Substitutions in an antibody Fv modelled against a glutaredoxin domain-containing protein

The target was a glutaredoxin domain-containing protein from Pentapetalae.

Target sequence (residues cited without a prefix): MDLITSMVAERPVVIFSKSTCCLSHSMTTLIRSFGANPTIYELDEMTNGQPIESALLQMGCQPSVPAVFIGQKFIGGSKRVMSLHLRNELVPLLINARAIWI

Starting Fv (heavy chain H: and light chain L:, each numbered sequentially): VH: EVKLQQSGAELVKPGASVKLSCTASGFSLTGYLTHWVKQRPGQGLEWIGRILMGTRYLKYDPKFQGKATITVDMYSNIAYLRLTSLTSEDTAVYYCGRGIKRDESSLWGAGTTVTVSS VL: DIELTQSPSSVPVTLGESVSISCRSSTSLLNSYGNTHLYWFLQRPGQSPQLLIYYVSDRLSGVSDRFSGSGSGTDFTLRISRVEAGDFGVYYCLQALNDLLTFGSGTKLEIK

Predicted starting complex, target first:
């Protein structure tokens, strides 16, 4: 919990990912297409990736990646983010969090 | 050099429609918010709506629902504003403006004057 | 419906003077993320609007440090130090709470 909080602090968008996960890269591409610049943590390329993954699972993120944070708030995985996108609710979250500019 | 080039002045009759254009040059509109703003003669600025270019995300001020339609041609790098059922209250200058990103300057078109004459 | 009321509506200013312009919102502009989306525009005579200040107090690239934004909640101020000839025109605040944008009523800065 404290580890995740520190990793998302002062970052408008954070995506926890794995280099081998196509869904994680699809979420990154989607968020970037709105003009956002997400911070990406590739857990399989980090020495402390397993503690981070365990923390994500403990927060209820299943599968552990992709895990998307907007404005330091856990938004969800790919299903939740895509649902927000299809309802036109994702862009307002990005704007309100200063992840894309007016 | 980056700029937004707006289409020329329009003189139109009440009840007609008009389609205004805003063409970006020197940069791609993809990933920028594009805003449309109205200014009646001697009056302040009114926000009409915006589109996030490349995604078709659209938002209108409720006052312009049914009056204004924002569309895009991403291939030609153009944003459009269509105004329908024109009345004298639609006589105004219409501006397009690009949303900002960090370390960028403000970018707006020069405006298009629409005059609705009975 | 969020209303932004600016005061004064017009202010004559001598070159080199400092001036403050007020923008008041009918409701708090603080969003659920703890961010305030309040912006300041200048429209010089016969020109398009241009953005000067974003996020209450941040100056856009190329904007002089003579421009200073401040405020929170419902009350916001734009201060212009040592007014220059290029500063004359109409100043508008703009809010972007809840994905709807509203311009303020405008404040005209005129040469005295």
């Amino acid at each position: 919990m404290d580890l995740i909080t520190s990793m998302v602090a002062e970052r408008p968008v954070v995506i926890f990912s794995k280099s081998t996960c196509c869904l994680s890269h699809s979420m990154t591409t989607l968020i970037r297409s709105f003009g956002a610049n997400p911070t990406i943590y590739e857990l399989d390329e980090m020495t402390n990736g397993q503690p981070i993954e365990s923390a994500l699972l403990q927060m209820g993120c299943q599968p552990s990646v992709p895990a998307v944070f907007i404005g330091q708030k856990f938004i969800g995985g790919s299903k939740r983010v895509m649902s927000l996108h299809l309802r036109n609710e994702l862009v307002p979250l990005l704007i309100n969090a200063r992840a894309i500019w007016i | 050099e980056v700029k937004l080039q707006q289409s020329g002045a329009e003189l139109v009759k009440p009840g007609a429609s008009v389609k205004l254009s805003c063409t970006a040059s020197g940069f791609s509109l993809t990933g920028y918010l594009t805003h449309w703003v109205k200014q009646r003669p001697g009056q302040g600025l009114e926000w009409i709506g915006r589109i996030l270019m490349g995604t078709r995300y659209l938002k209108y001020d409720p006052k312009f629902q049914g009056k204004a339609t924002i569309t895009v041609d991403m291939y030609s790098n153009i944003a459009y504003l269509r105004l329908t059922s024109l009345t004298s209250e639609d006589t105004a200058v219409y501006y397009c403006g690009r949303g900002i990103k960090r370390d960028e300057s403000s970018l707006w078109g020069a405006g298009t004057t629409v005059t609705v004459s009975s | 419906d969020i209303e932004l009321t600016q005061s004064p509506s017009s202010v004559p200013v001598t070159l080199g003077e400092s001036v403050s312009i007020s923008c008041r919102s009918s409701t708090s502009l603080l969003n659920s993320y703890g961010n305030t989306h309040l912006y300041w525009f200048l429209q010089r005579p016969g020109q398009s609007p241009q953005l000067l200040i974003y996020y209450v107090s941040d100056r856009l690239s190329g904007v002089s440090d003579r421009f200073s934004g401040s405020g929170s909640g419902t009350d916001f101020t734009l201060r212009i130090s040592r007014v220059e000839a290029g500063d004359f025109g109409v100043y508008y605040c703009l809010q972007a709470l809840n994905d709807l944008l509203t311009f303020g009523s405008g404040t005209k800065l005129e040469i005295k």

All complexes were modelled, and the binding outcomes drawn from them are predictions rather than measurements.

The first variant combined H:K101Q in CDR-H3 with L:Y39K in CDR-L1. H:K101 had only grazed G35 and W101, while L:Y39 had rested against I102, the target's C-terminal residue. Together, the substitutions impaired predicted binding, and the starting design remained the current lead. H:Q101 retained a faint contact with G35, and L:K39 both touched I102 and hydrogen-bonded to its backbone. However, hydrogen bonds from H:I100 to I102, L:T36 to R98 and L:H37 to N96 disappeared. Placing a charge beside a hydrophobic side chain may have unsettled this region, although neither substitution was tested alone.

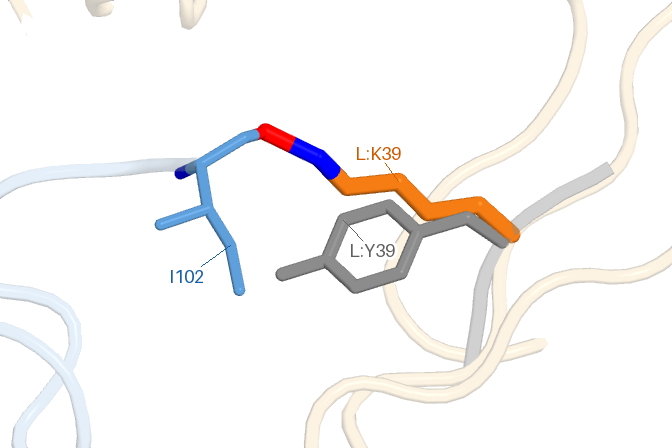
L:Y39K beside target I102, with the old side chain in gray, the new one in orange and the target in blue. Each close-up shows one of several predicted models, with close polar atoms joined by dashes; a bond that most other predictions lack is treated as absent in the text.

The next variant carried L:Y33F. This CDR-L1 tyrosine had lain against G71, K73, L93, N96 and A97. Under L:Y33F, predicted binding was better, and the variant became the current lead. Phenylalanine preserved those contacts and added I70, while L:H37 gained packing with N96 and lost a hydrogen bond to the I95 backbone. The tyrosine hydroxyl had shown no hydrogen bond to the target, so its removal probably let the ring settle into a largely nonpolar site without the cost of burying an unpaired polar group.

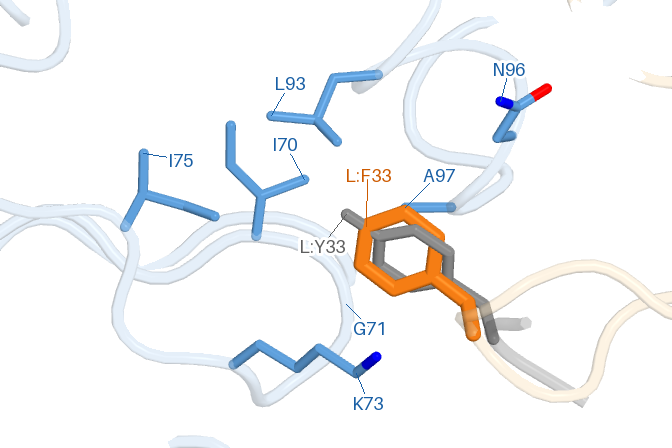
L:Y33F among target I70, G71, K73, L93, N96 and A97.

H:I100P replaced a CDR-H3 isoleucine that had contacted W101 and shared a main-chain hydrogen bond with I102. In terms of predicted binding, it was neither a gain nor a loss relative to the current lead, and it was not retained. Proline, which has no amide hydrogen, kept the W101 contact but not the hydrogen bond. Contact with I95 passed from L:H37 to H:L33. The main-chain bond therefore appeared dispensable.

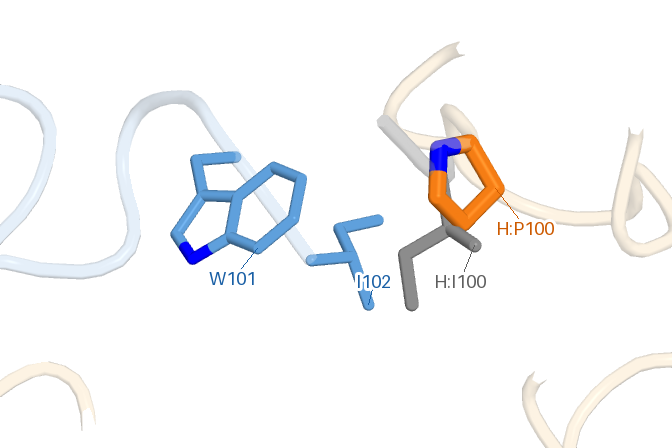
H:I100P next to target W101 and I102.

H:R102Y, L:F33Y and L:Y54F were then introduced together. H:R102 in CDR-H3 and the framework residue L:Y54 had both leaned on W101, and L:F33 had occupied the site bordered by I70 and L93. The modelled result was a regression from the current lead, and the set was discarded. H:Y102 left W101 and merely brushed N37, L:Y33 no longer reached I70, and L:F54 stayed on W101. R98 gained a salt bridge with L:D58 but lost its hydrogen bond to the L:T36 backbone. Restoring the hydroxyl at L:33 plausibly contributed, given the earlier single substitution, but the loss of arginine packing may also have mattered.

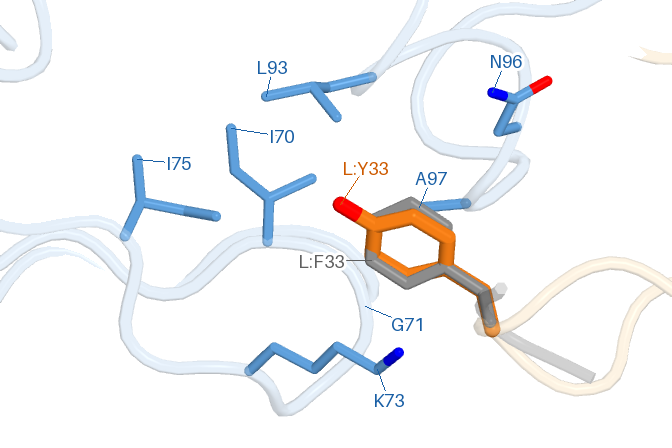
L:F33Y with target I70, G71, K73, L93, N96 and A97.

L:S32V altered a CDR-L1 serine whose backbone had hydrogen-bonded to K73. Judged against the current lead, the variant's predicted hold on the target was neither firmer nor looser, so serine was kept. Valine made only marginal contact with K73, and the hydrogen bond was absent. That bond may have been worth little, as is common where water can readily take the place of a polar partner.

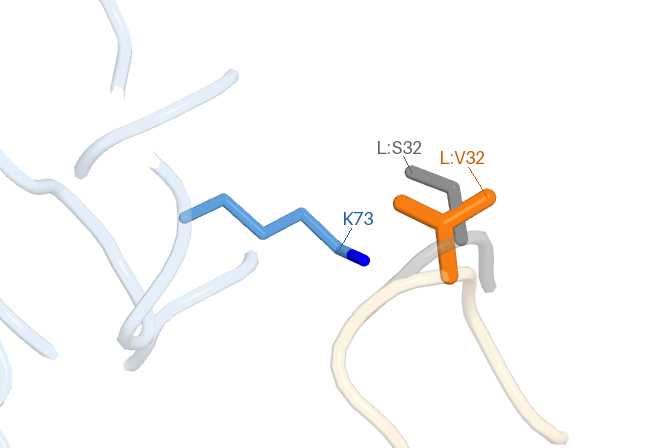
L:S32V near target K73.

Another variant joined H:R56G in CDR-H2 to H:G99F and H:I100S in CDR-H3. H:R56 had made no stable target contact, H:G99 had scarcely reached I102, and H:I100 had engaged W101 and the I102 backbone. The combination improved predicted binding and became the current lead. H:F99 lay against both W101 and I102, whereas H:G56 and H:S100 only skimmed N88 and W101, respectively. H:L33 gained contacts with V91 and I95, and H:H35 formed a hydrogen bond to the I102 backbone, while those from H:100 to I102 and L:H37 to N96 were lost. An aromatic ring filling space beside the hydrophobic C-terminus offered a reasonable explanation, but no variant isolated its contribution.

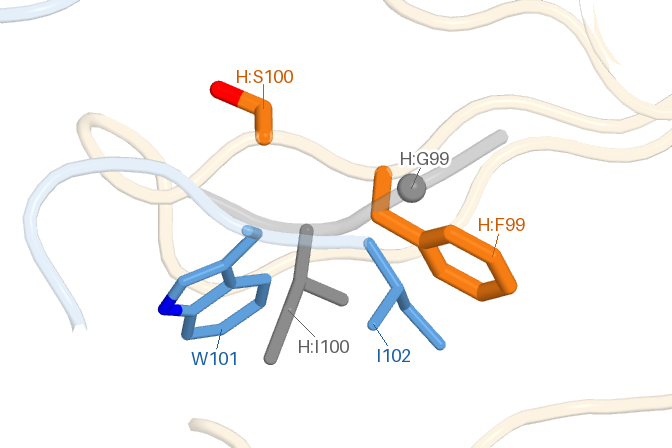
H:G99F and H:I100S alongside target W101 and I102.

H:H35F, L:N35V and L:A96R were examined as a group. H:H35 in CDR-H1 had touched I102 and bonded to its backbone, L:N35 in CDR-L1 had bonded to the N96 backbone and contacted R98, and L:A96 in CDR-L3 had lightly approached N96 and I102. With these substitutions, predicted binding was far worse, and none was carried forward. H:F35 nearly lost touch with I102, and L:V35 kept only the R98 contact. L:R96 reached I95 and I102 and hydrogen-bonded to N96 and the I102 backbone, but contacts of H:L33 with V91, H:Y57 with N88 and L:F33 with I70 vanished. Removing polar partners of the target backbone while inserting a long, charged side chain may have displaced the target, a cost that the new contacts apparently did not offset.

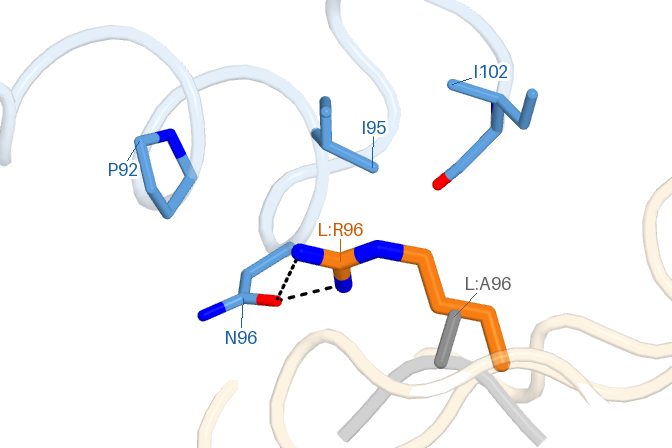
L:A96R with target P92, I95, N96 and I102.

H:E104D shortened a CDR-H3 glutamate that had rested on W101. For predicted binding, this was neither an advance nor a step backward, and the current lead stood. Aspartate largely withdrew from W101, and L:H37 recovered its hydrogen bond to the N96 backbone. The glutamate contact was probably minor, or its loss was compensated.

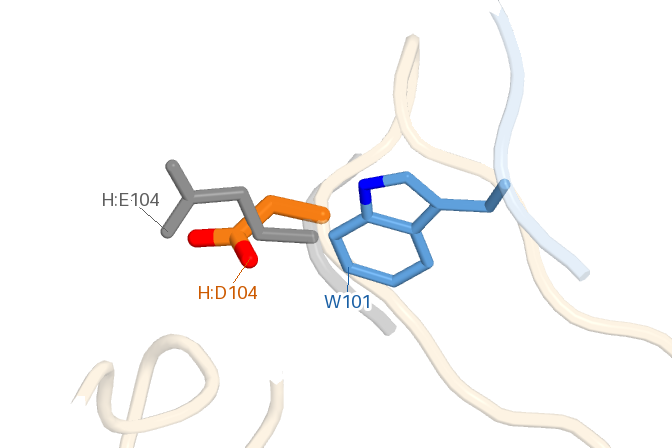
H:E104D beside target W101.

L:S32G was paired with L:Y54F, at positions that had supplied a backbone hydrogen bond to K73 and a ring contact with W101. The computed outcome was essentially no change from the current lead, and the pair was not adopted. Glycine preserved the K73 bond, which required no side chain. L:F54 drew back from W101 as L:Y55 moved against it, L:H37 bonded to the backbones of I95 and N96, and H:L33 lost V91. These shifts may have balanced one another.

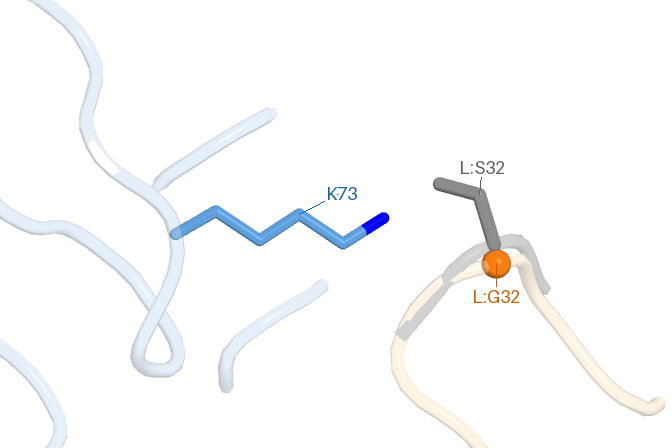
L:S32G near target K73.

The following variant combined L:S32E with L:A96S. L:S32 had offered only its backbone bond to K73, and L:A96 had sat at the limit of contact with N96 and I102. Its predicted hold on the target was firmer, and it became the current lead. L:E32 maintained the K73 bond and also lay along N96 and hydrogen-bonded to it. Neighbouring L:N31 gained packing with N96, while L:S96 only grazed I102. Glutamate may have helped by reaching a partner that serine, valine and glycine had not engaged, although a contribution from L:A96S could not be excluded.

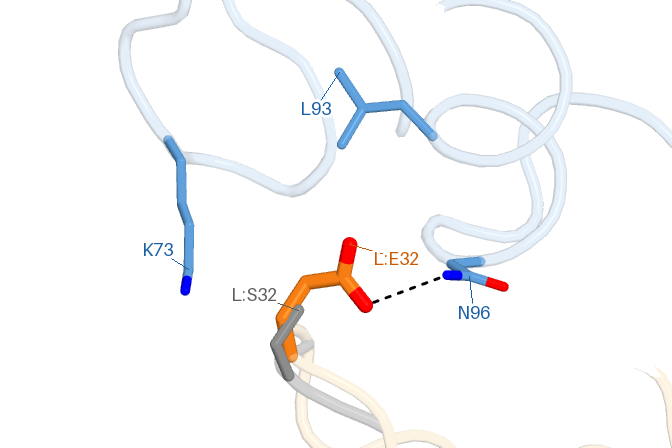
L:S32E with target K73, L93 and N96.

H:G31R added a long, basic side chain to CDR-H1, where glycine had loosely approached S33, F34 and G35. The substitution did not move predicted binding and was set aside. Arginine made only a glancing contact with G35, suggesting that it remained mostly in solvent.

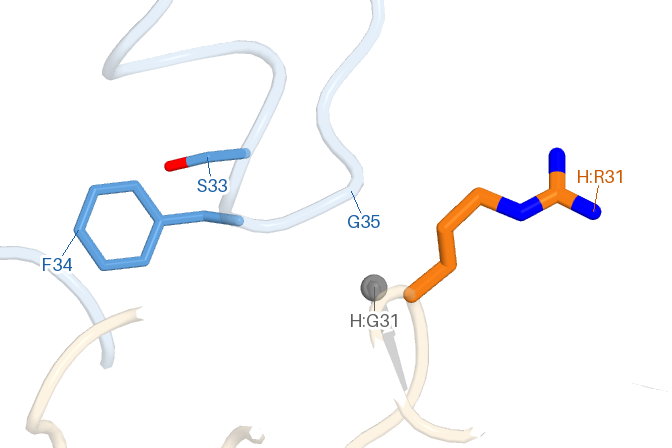
H:G31R near target S33, F34 and G35.

H:S100L returned a branched hydrophobic residue to a position where serine had hardly reached W101. Under H:S100L, predicted binding was unaffected, and serine was retained. Leucine did settle against W101. Together with the proline result, this suggested that side-chain packing from H:100 contributed little.

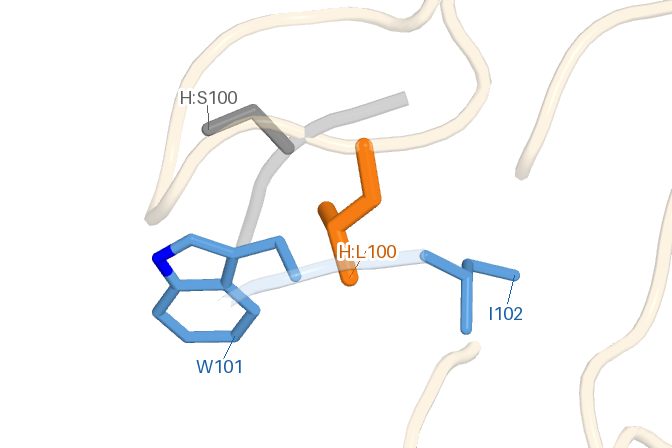
H:S100L next to target W101 and I102.

L:Y55W enlarged a CDR-L2 ring that had lain against R98. In terms of predicted binding, it brought neither gain nor loss, and the current lead was unchanged. Tryptophan kept the R98 contact and extended to W101. Either ring could evidently accommodate the arginine, and the contacts did not explain why the added surface brought no benefit.

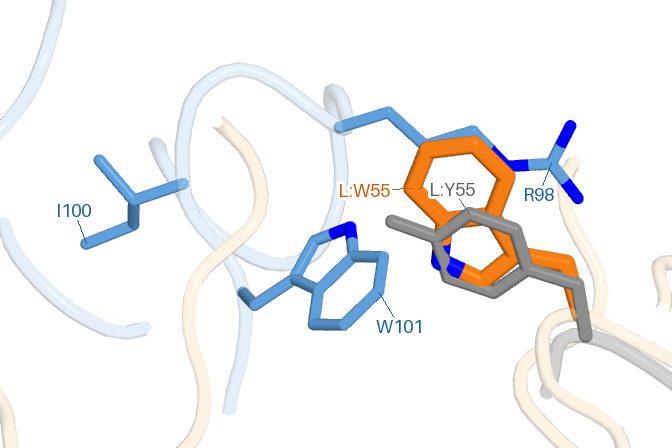
L:Y55W with target R98, I100 and W101.

H:G31R was revisited with H:Y32I in CDR-H1 and H:G54A in CDR-H2. H:G31 had been only loosely associated with S33, F34 and G35, and the other positions had lacked persistent target contacts. The prediction showed no appreciable change from the current lead, which was kept. Here H:R31 contacted S33 and hydrogen-bonded to the R32 backbone, H:I32 remained unengaged, and H:A54 brushed S33. A hydrogen bond between the H:L58 backbone and N88 was lost, possibly cancelling any gain.

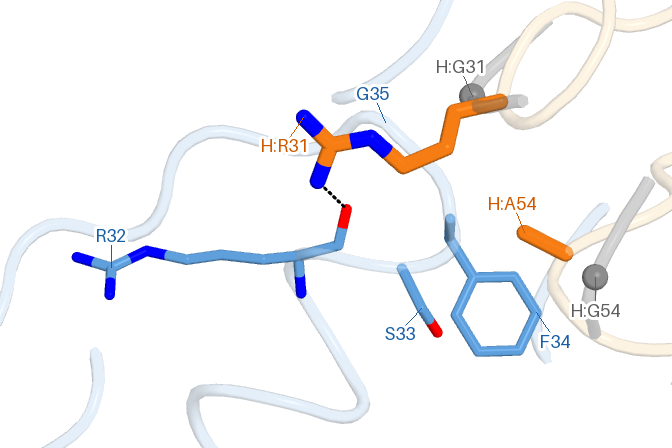
H:G31R and H:G54A near target R32, S33, F34 and G35.

H:G31Y placed an aromatic ring at the same glycine, which had skirted S33, F34 and G35. Compared with the current lead, its predicted hold was neither tighter nor weaker, and it was not taken forward. Tyrosine rested on S33, and the bond from H:L58 to N88 was again absent. As with arginine, added bulk at this apparently peripheral position yielded no net advantage.

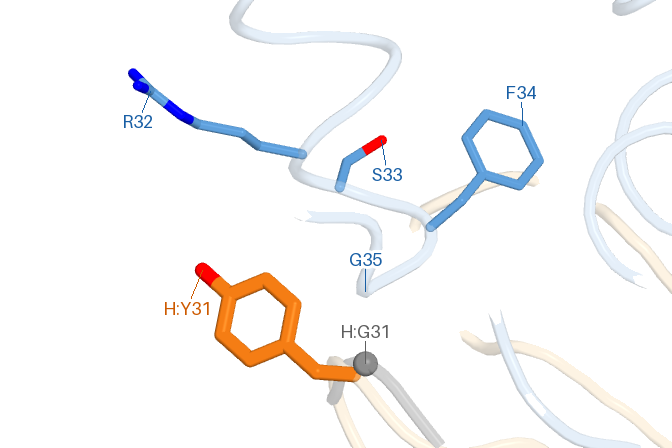
H:G31Y near target R32, S33, F34 and G35.

The best design overall carried H:R56G, H:G99F, H:I100S, L:S32E, L:Y33F and L:A96S. It was predicted to bind far better than the starting Fv, and its interface was modelled with confidence.

Final sequence: VH: EVKLQQSGAELVKPGASVKLSCTASGFSLTGYLTHWVKQRPGQGLEWIGRILMGTGYLKYDPKFQGKATITVDMYSNIAYLRLTSLTSEDTAVYYCGRFSKRDESSLWGAGTTVTVSS VL: DIELTQSPSSVPVTLGESVSISCRSSTSLLNEFGNTHLYWFLQRPGQSPQLLIYYVSDRLSGVSDRFSGSGSGTDFTLRISRVEAGDFGVYYCLQSLNDLLTFGSGTKLEIK

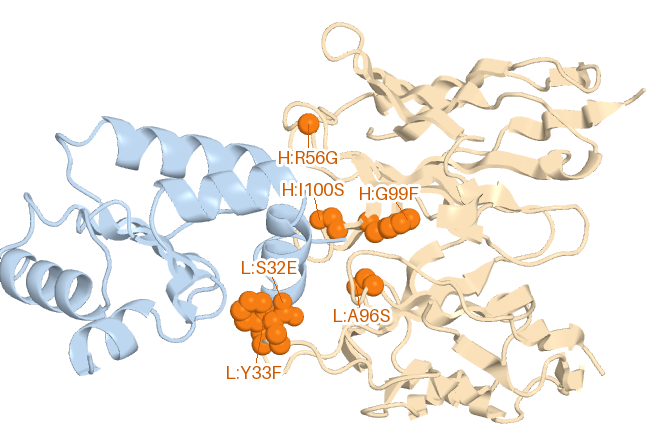
The final complex, with the target in pale blue, the binder in pale orange and side chains that differ from the start as orange spheres.

Overall, the predictions favored a binder that enclosed the target's C-terminal residues and the preceding helix. The clearest preference was for phenylalanine over tyrosine at L:33, against I70, L93 and A97. Around I102, the favored arrangement combined nonpolar surface from H:F99, H:L33 and L:Y39 with a backbone hydrogen bond from H:H35. N96 was served by polar partners at L:N31, L:E32 and L:N35, while L:H37 and L:Y55 flanked R98 and L:Y54 met W101. H:L52, H:T55 and H:Y57 covered F34, N88 and V91, but were not varied. Apart from L:F33, these preferences rested on grouped substitutions or on modelled contacts alone.

The predictions disfavored combinations that brought a long basic side chain beside I102, at L:39 or L:96, most strongly when H:H35 and L:N35 also became nonpolar. Larger side chains at H:31, H:100 and L:55 were tolerated without predicted benefit, so an additional contact was not in itself evidence of a better design.